# Nanobody mutants against a putative sterol carrier protein

Target, a putative sterol carrier protein from Bacillota: MSARDELQELVEKMNANPQHIASEKDRIYQINLEESGPLQIVFKAGQVQVVEGAAPDAEVTLIMNEKNFSKMLKDKLNTTMAFMTGGLKVEGKMGLALKLQEIVKLYQ

Starting nanobody (VHH), numbered sequentially along the chain: QLQLVESGGGLVQAGGSMRLSCAASGTISGYEMGWHRQAPGKQRELVAKITMVKPTYDDSVKGRFTISRDNTKNTVYLQMNSLKVEDTAVYYCAAEELFDVDLDYWGQGTQVTVSS

Predicted complex (target, then binder):
């Protein structure tokens, strides 16, 4: 089961029960997976979708391997520690990485 | 309200060094601190950012500039070495709150002019 498959399952869960994302601002989280390349988690109008490829206008880009992304999707990654040790690289606001983790936590 | 005041700017010859300081009115430990610059006729751009103790730099300044913070003095520094005419800009200190992504604070800026 790939990290992309895990993401799709989580996004379906969010959209089926959108109470914790209904007030989120429209935002793109770009995820650069070291093994398989870029994808986007797009929050728009209280819904979430996964889009393949890079978004030049994304407010934040998170760069990590697929193992760490799988951990993040399961709320098993210490995001701050991964950033400090290099397991997560962040372009843009670090606060947005923390926000994404909090959203994921609410759907566990 | 966090207030930020930059100092240390001025005129310097190309190849020279200059140190900017940013004094904050309160505790900075919950903030990602950074320096941005805006050259005449250009958009403001990120120069350097420091999250907790980990710095990140724009490629144009890497190896020449060093950002640091002293949380006990609520102060952020930018050491600028090997200055180029292209570094001429107004330099702004910024604070981005880690737990409220919509709260940013900016200083008024300090002019850095690098002469050839």
């Amino acid at each position: 089961m790939s990290a992309r498959d895990e993401l799709q399952e989580l996004v379906e869960k969010m959209n089926a029960n959108p109470q914790h994302i209904a007030s989120e601002k429209d935002r793109i989280y770009q995820i650069n997976l070291e093994e398989s390349g870029p994808l986007q988690i797009v929050f728009k109008a209280g819904q979430v979708q996964v889009v393949e490829g890079a978004a030049p206008d994304a407010e934040v880009t998170l760069i990590m391997n697929e193992k760490n992304f799988s951990k993040m999707l399961k709320d098993k990654l210490n995001t701050t520690m991964a950033f400090m040790t290099g397991g997560l690289k962040v372009e843009g606001k670090m606060g947005l990485a923390l926000k994404l983790q909090e959203i994921v936590k609410l759907y566990q | 309200q966090l207030q930020l005041v930059e100092s240390g700017g001025g005129l310097v010859q190309a190849g020279g060094s200059m140190r900017l300081s940013c004094a904050a009115s309160g505790t900075i430990s919950g903030y990602e601190m950074g320096w941005h610059r805006q050259a005449p006729g250009k958009q403001r751009e990120l120069v350097a950012k420091i999250t907790m103790v980990k710095p990140t730099y724009d490629d144009s300044v890497k190896g020449r500039f060093t950002i640091s913070r002293d949380n006990t003095k609520n102060t952020v520094y930018l050491q600028m070495n090997s200055l180029k005419v292209e570094d001429t800009a107004v330099y702004y200190c910024a604070a981005e709150e880690l737990f409220d992504v919509d709260l940013d604070y900016w200083g008024q800026g300090t002019q850095v002019t690098v002469s050839s």

All structures and binding outcomes were computed from predicted complexes, and none was measured.

## CDR3 and CDR2 around target K93 and M94

All told, the E96D mutant was predicted to bind more strongly than the starting nanobody. This CDR3 residue lay against target K93 both before and after shortening, while binder D104 lost its salt bridge to that lysine. These contacts did not explain the gain. The mutant became the baseline, the design on which further mutations were made.

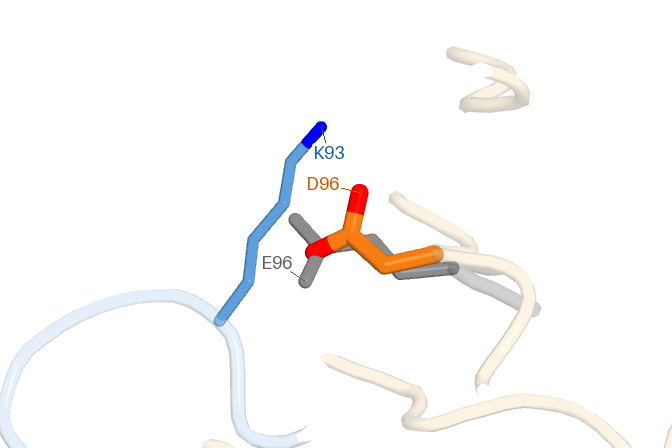
E96D beside target K93, with the old side chain in gray, the new one in orange and target residues in blue. Throughout, dashed lines are the polar contacts of just the one model drawn; only those that persist from model to model count as bonds in the text.

The predicted change in binding for T51V with V101E was a large decrease. In the baseline, binder T51 rested on target F83 and M94, while binder V101 made a backbone hydrogen bond to target K93 and contacted target G95, L96 and K99. The mutant could not be placed reliably on the target. Burying a charge at position 101 may have been costly, but the two mutations were not separated, and neither was kept.

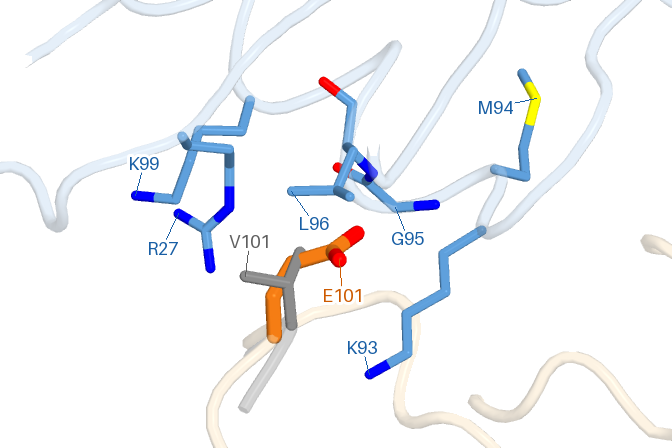
V101E laid onto the earlier design's pose, with target R27, K93, M94, G95, L96 and K99.

The binder with T51F was predicted to outbind the baseline by a wide margin. The new CDR2 ring kept the contacts with target F83 and M94 and also reached T80 and M84. Fuller coverage of this mostly nonpolar patch probably outweighed the looser contact of binder M52 with target T80 and of binder L98 with target M94. T51F was carried forward with E96D.

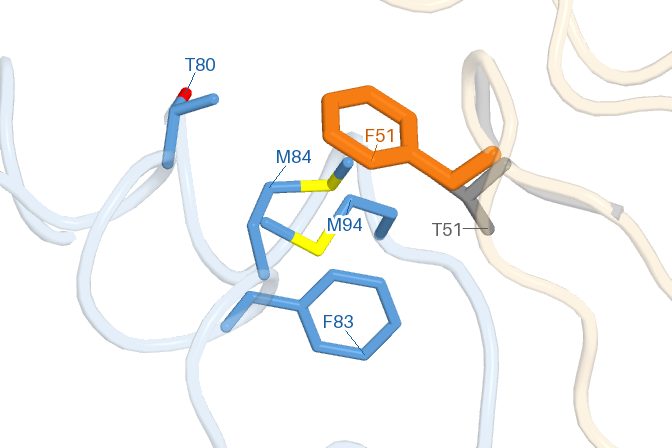
T51F among target T80, F83, M84 and M94.

## Peripheral positions and polar contacts

T56L amounted to a severe downgrade in predicted binding. The binder's threonine had grazed target F83, and the leucine grazed target V90 instead. Such faint contacts did not account for the size of the loss, and T56 was retained.

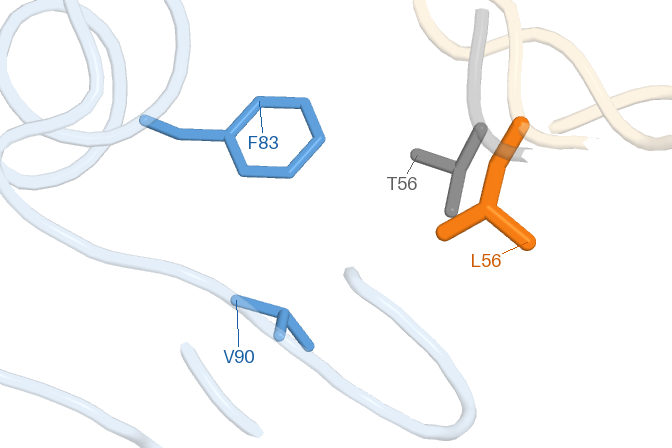
T56L with target F83 and V90.

Binding was modelled for L98Y, which hurt it greatly. Binder L98 had brushed target M94, G95 and L98. The tyrosine brushed only the last two, and binder E32 no longer packed against target M94. The larger ring may have disturbed its surroundings without gaining a useful contact of its own, and it was not kept.

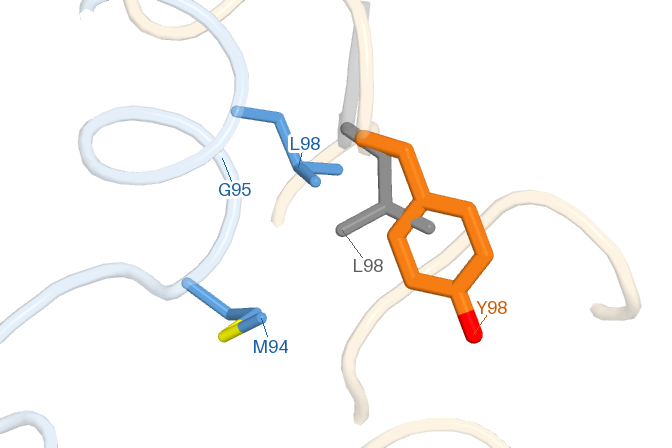
Binder L98Y with target M94, G95 and L98.

Overall, the D102Q mutant was predicted to bind far more weakly than the baseline. Binder D102 had lain against target K25 and formed salt bridges with target K25 and R27, whereas the mutant gave no dependable binding arrangement. Glutamine can form hydrogen bonds but has no charge, which suggested that this basic pair favored an acidic partner. D102 stayed.

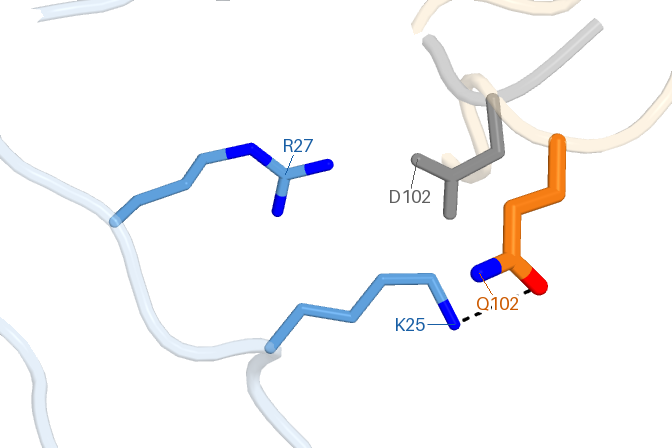
D102Q with target K25 and R27.

For L98Q, the computed effect on binding was a steep decrease. The binder's leucine had made only light contact with target M94, G95 and L98, yet the glutamine mutant had no well-defined position on the target. A preference for an aliphatic side chain would fit both this result and the tyrosine one, although the contacts gave little explanation. The baseline stood.

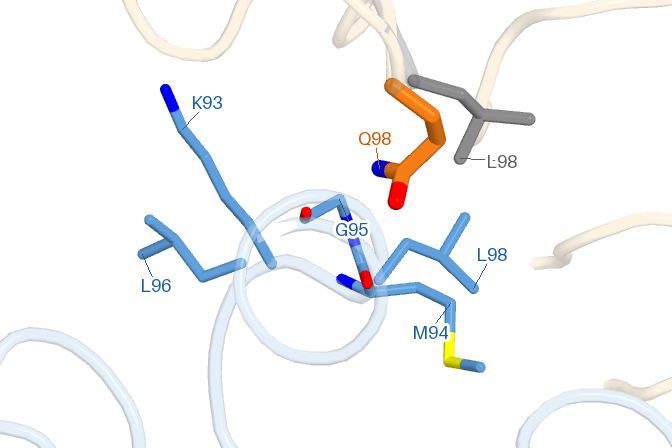
Binder L98Q laid onto the earlier design's pose, with target K93, M94, G95, L96 and L98.

The binder with E32D fell far below the baseline in predicted binding. In CDR1, E32 had packed against target M94 and hydrogen-bonded to its backbone. Aspartate scarcely reached that residue, although binder L98 regained closer contact with it. Since the charge was unchanged, the loss probably reflected a side chain one methylene too short for the hydrogen bond. E32 was retained.

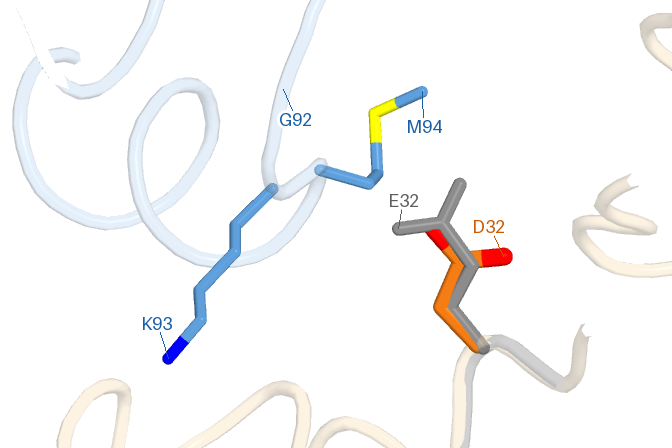
E32D with target G92, K93 and M94.

Together, K54M and T56F were a major downgrade to modelled binding. Binder K54 had lain across target F83 and M84 and hydrogen-bonded to the backbone of each. Methionine preserved the packing but, lacking an amino group, lost the bonds. Binder F56 made no consistent contact, where threonine had grazed target F83. Either mutation could have caused the loss, and both were discarded.

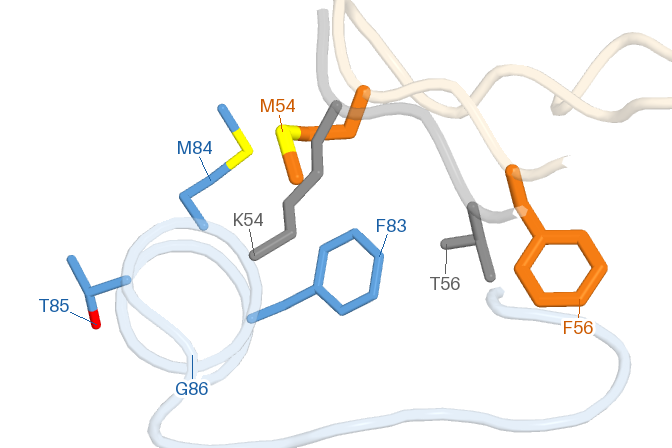
K54M and T56F with target F83, M84, T85 and G86.

## CDR3 along the target helix, and binder position 52

Binding was computed for V101P, which neither helped nor hurt it appreciably. Like valine, proline made a backbone hydrogen bond to target K93 and sat against target G95, L96 and K99, consistent with a site suited to compact nonpolar residues. Binder D104 regained its salt bridge to target K93, while binder D102 came near the like-charged target E59. The baseline kept valine.

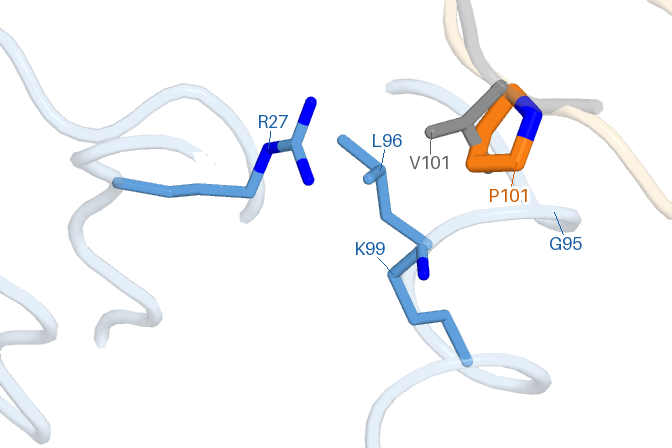
V101P with target R27, G95, L96 and K99.

On balance, the mutant carrying L98I and F99K was predicted to bind more strongly. Binder I98 retained light contact with target G95 and L98 but no longer touched target M94. Binder F99 had skimmed target L98, and the lysine replacing it found no stable partner. The contacts did not explain the gain, nor could it be assigned to either mutation. Both joined E96D and T51F in the baseline.

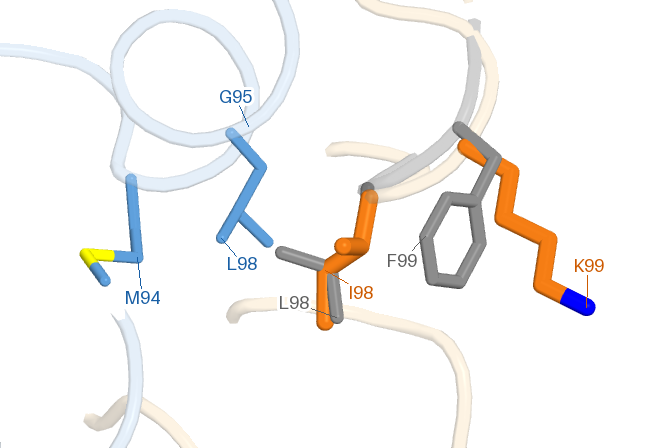
Binder L98I and F99K with target M94, G95 and L98.

The modelled change in binding for I98R was a large decrease. Isoleucine had brushed target G95 and L98, whereas no reliable complex emerged with arginine. As with tyrosine and glutamine, a longer and more polar side chain appeared poorly suited to this nonpolar stretch of helix. Binder I98 remained.

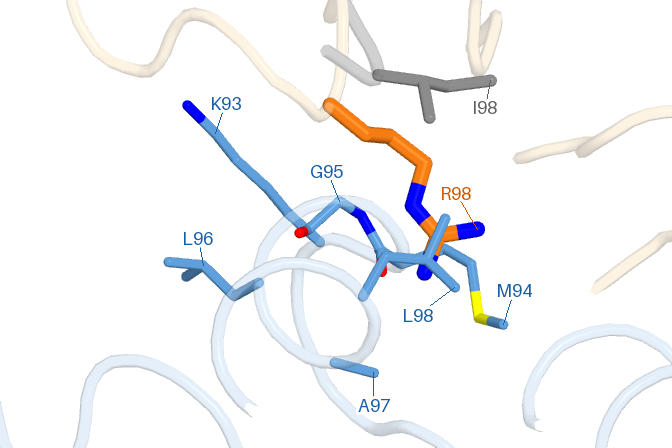
Binder I98R laid onto the earlier design's pose, with target K93, M94, G95, L96, A97 and L98.

The binder with M52G and I98L was predicted to underperform the baseline. Glycine removed the faint contact of binder M52 with target T80, while leucine brushed target G95 and L98 much as isoleucine had. Binder F51 recovered packing against target M84, which the current baseline lacked. These small shifts did not show which mutation was responsible, and neither was adopted.

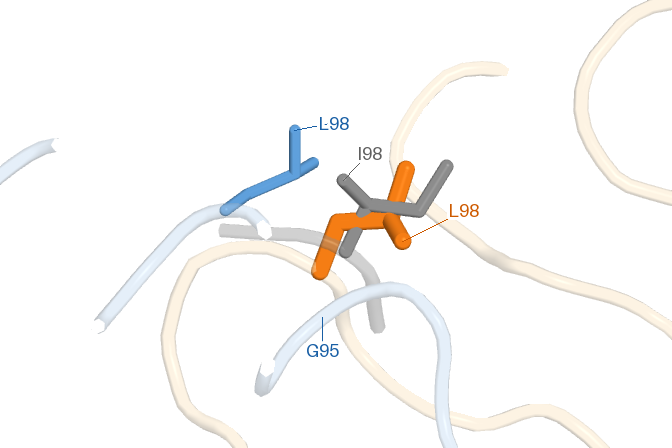
Binder I98L with target G95 and L98.

## The nonpolar patches and the target backbone at M94

The reversion F51T represented a substantial downgrade in predicted binding. Threonine still contacted target F83 and M94 but no longer packed against target T80, which binder M52 took up instead. This mirrored the forward mutation and supported the inference that the patch favored a large ring. F51 was kept.

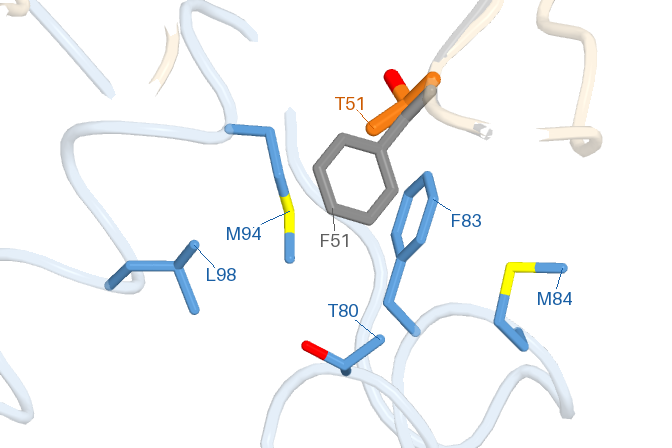
F51T with target T80, F83, M84, M94 and L98.

When binding was modelled for E32G, the mutation hurt it severely. Glycine lost the hydrogen bond to the backbone of target M94 and made no lasting contact. Binder F51 also stopped packing against target T80, although binder D104 gained a salt bridge to target K93. As with aspartate, the likely problem was a lack of reach, and the baseline kept glutamate.

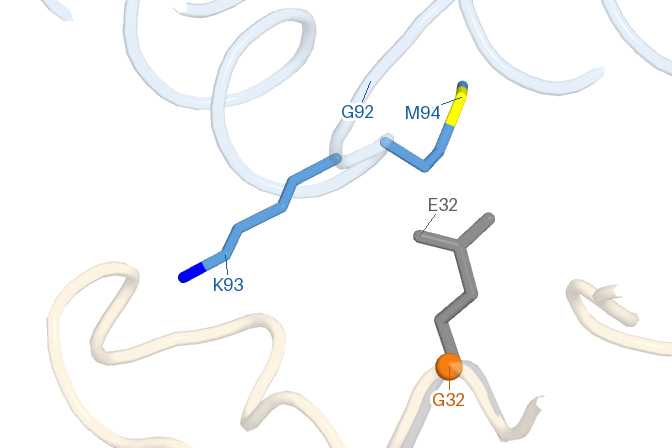
E32G with target G92, K93 and M94.

Taken as a whole, the mutant with F51L and V101P was predicted to bind far more weakly. Leucine contacted target F83 and M94 but lost target T80. Proline preserved valine's contacts, again with binder D104 bridging to target K93 and binder D102 near target E59. V101P had been neutral on an earlier baseline, so F51L was the likelier cause, although it was not tested alone. Neither was kept.

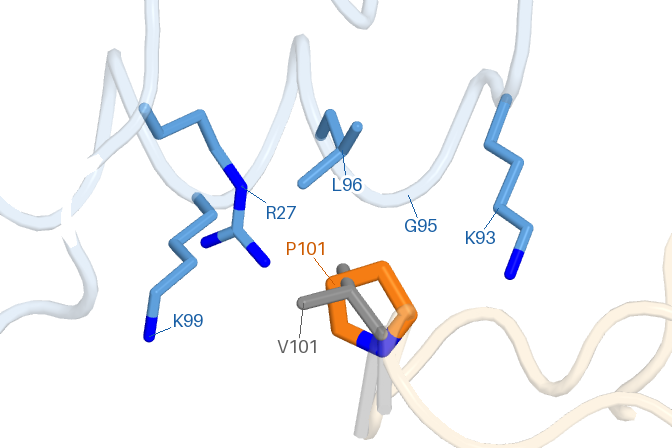
V101P with target R27, K93, G95, L96 and K99.

For V101T, the predicted change in binding was a decrease. Threonine kept the backbone hydrogen bond to target K93 and the packing against target G95 and L96, but lost target K99. Binder K54 gained a hydrogen bond to the backbone of target M84. Because threonine resembles valine in shape, its hydroxyl was probably less suited to this site than a methyl group. V101 stayed.

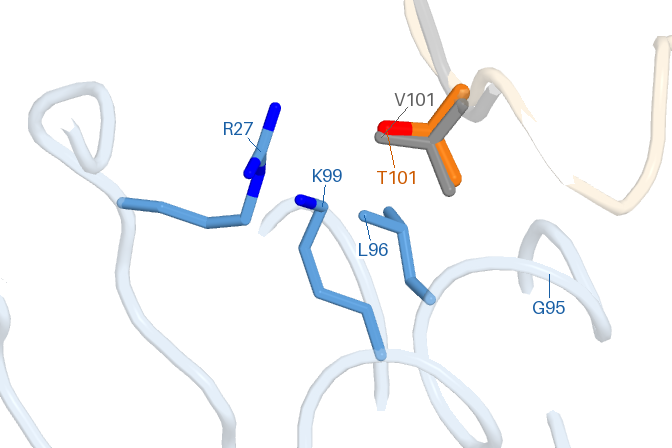
V101T with target R27, G95, L96 and K99.

## CDR2 at target G92

The binder with K49E was predicted to trail the baseline by a wide margin. Binder K49 had hydrogen-bonded to the backbone of target G92, which glutamate only grazed, and binder F51 lost its packing against target T80. A carboxylate cannot donate a hydrogen bond to a backbone carbonyl, which plausibly explained the loss. The mutation was dropped.

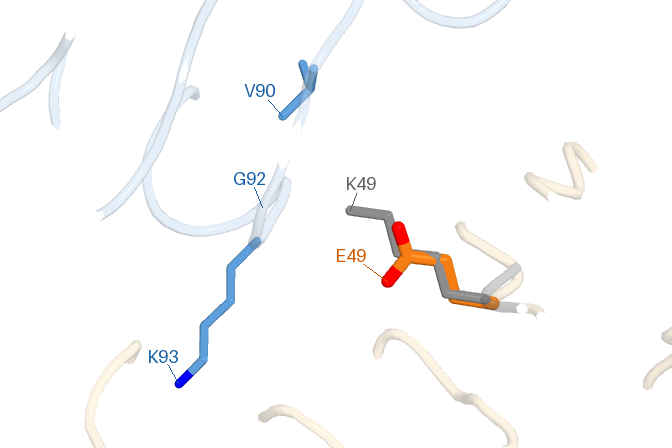
K49E with target V90, G92 and K93.

K49Q was an essentially neutral mutation for predicted binding. Glutamine maintained the hydrogen bond to the backbone of target G92, although binder F51 again lost target T80. Comparison with K49E suggested that a hydrogen-bond donor mattered more here than a positive charge. The baseline kept lysine.

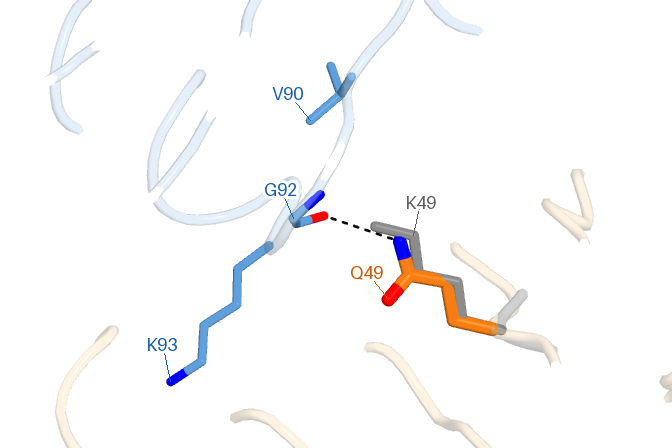
K49Q with target V90, G92 and K93.

## The whole interface

The best design carried E96D, T51F, L98I and F99K. It was predicted to bind far more strongly than the starting nanobody, and its interface was modelled with confidence.

Final nanobody: QLQLVESGGGLVQAGGSMRLSCAASGTISGYEMGWHRQAPGKQRELVAKIFMVKPTYDDSVKGRFTISRDNTKNTVYLQMNSLKVEDTAVYYCAADEIKDVDLDYWGQGTQVTVSS

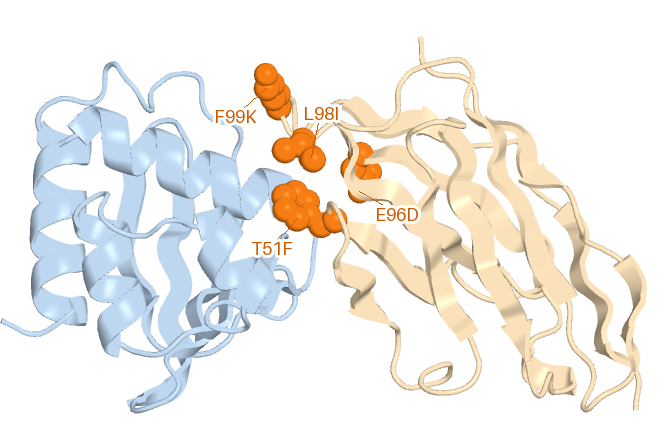
The final complex, with the target in pale blue, the binder in pale orange and side chains that differ from the start as orange spheres.

The predictions favored an aromatic ring at binder position 51, covering target T80, F83 and M94, and a compact nonpolar residue, valine or proline, at position 101 against target G95, L96 and K99. Around these, they favored polar side chains able to reach the target backbone: glutamate at 32 for target M94, lysine or glutamine at 49 for target G92, and possibly lysine at 54 for target F83, although that position was never varied alone. Aspartate was preferred at binder position 102, facing target K25 and R27, and at 96, beside target K93. Binder position 98 did best with isoleucine or leucine despite its light contacts.

The predictions disfavored smaller side chains at binder positions 32 and 51, an acid at 49, loss of the charge at 102, polar residues at 101, and tyrosine, glutamine or arginine at 98. They also disfavored leucine at 56, so a position with little target contact was not necessarily free to vary.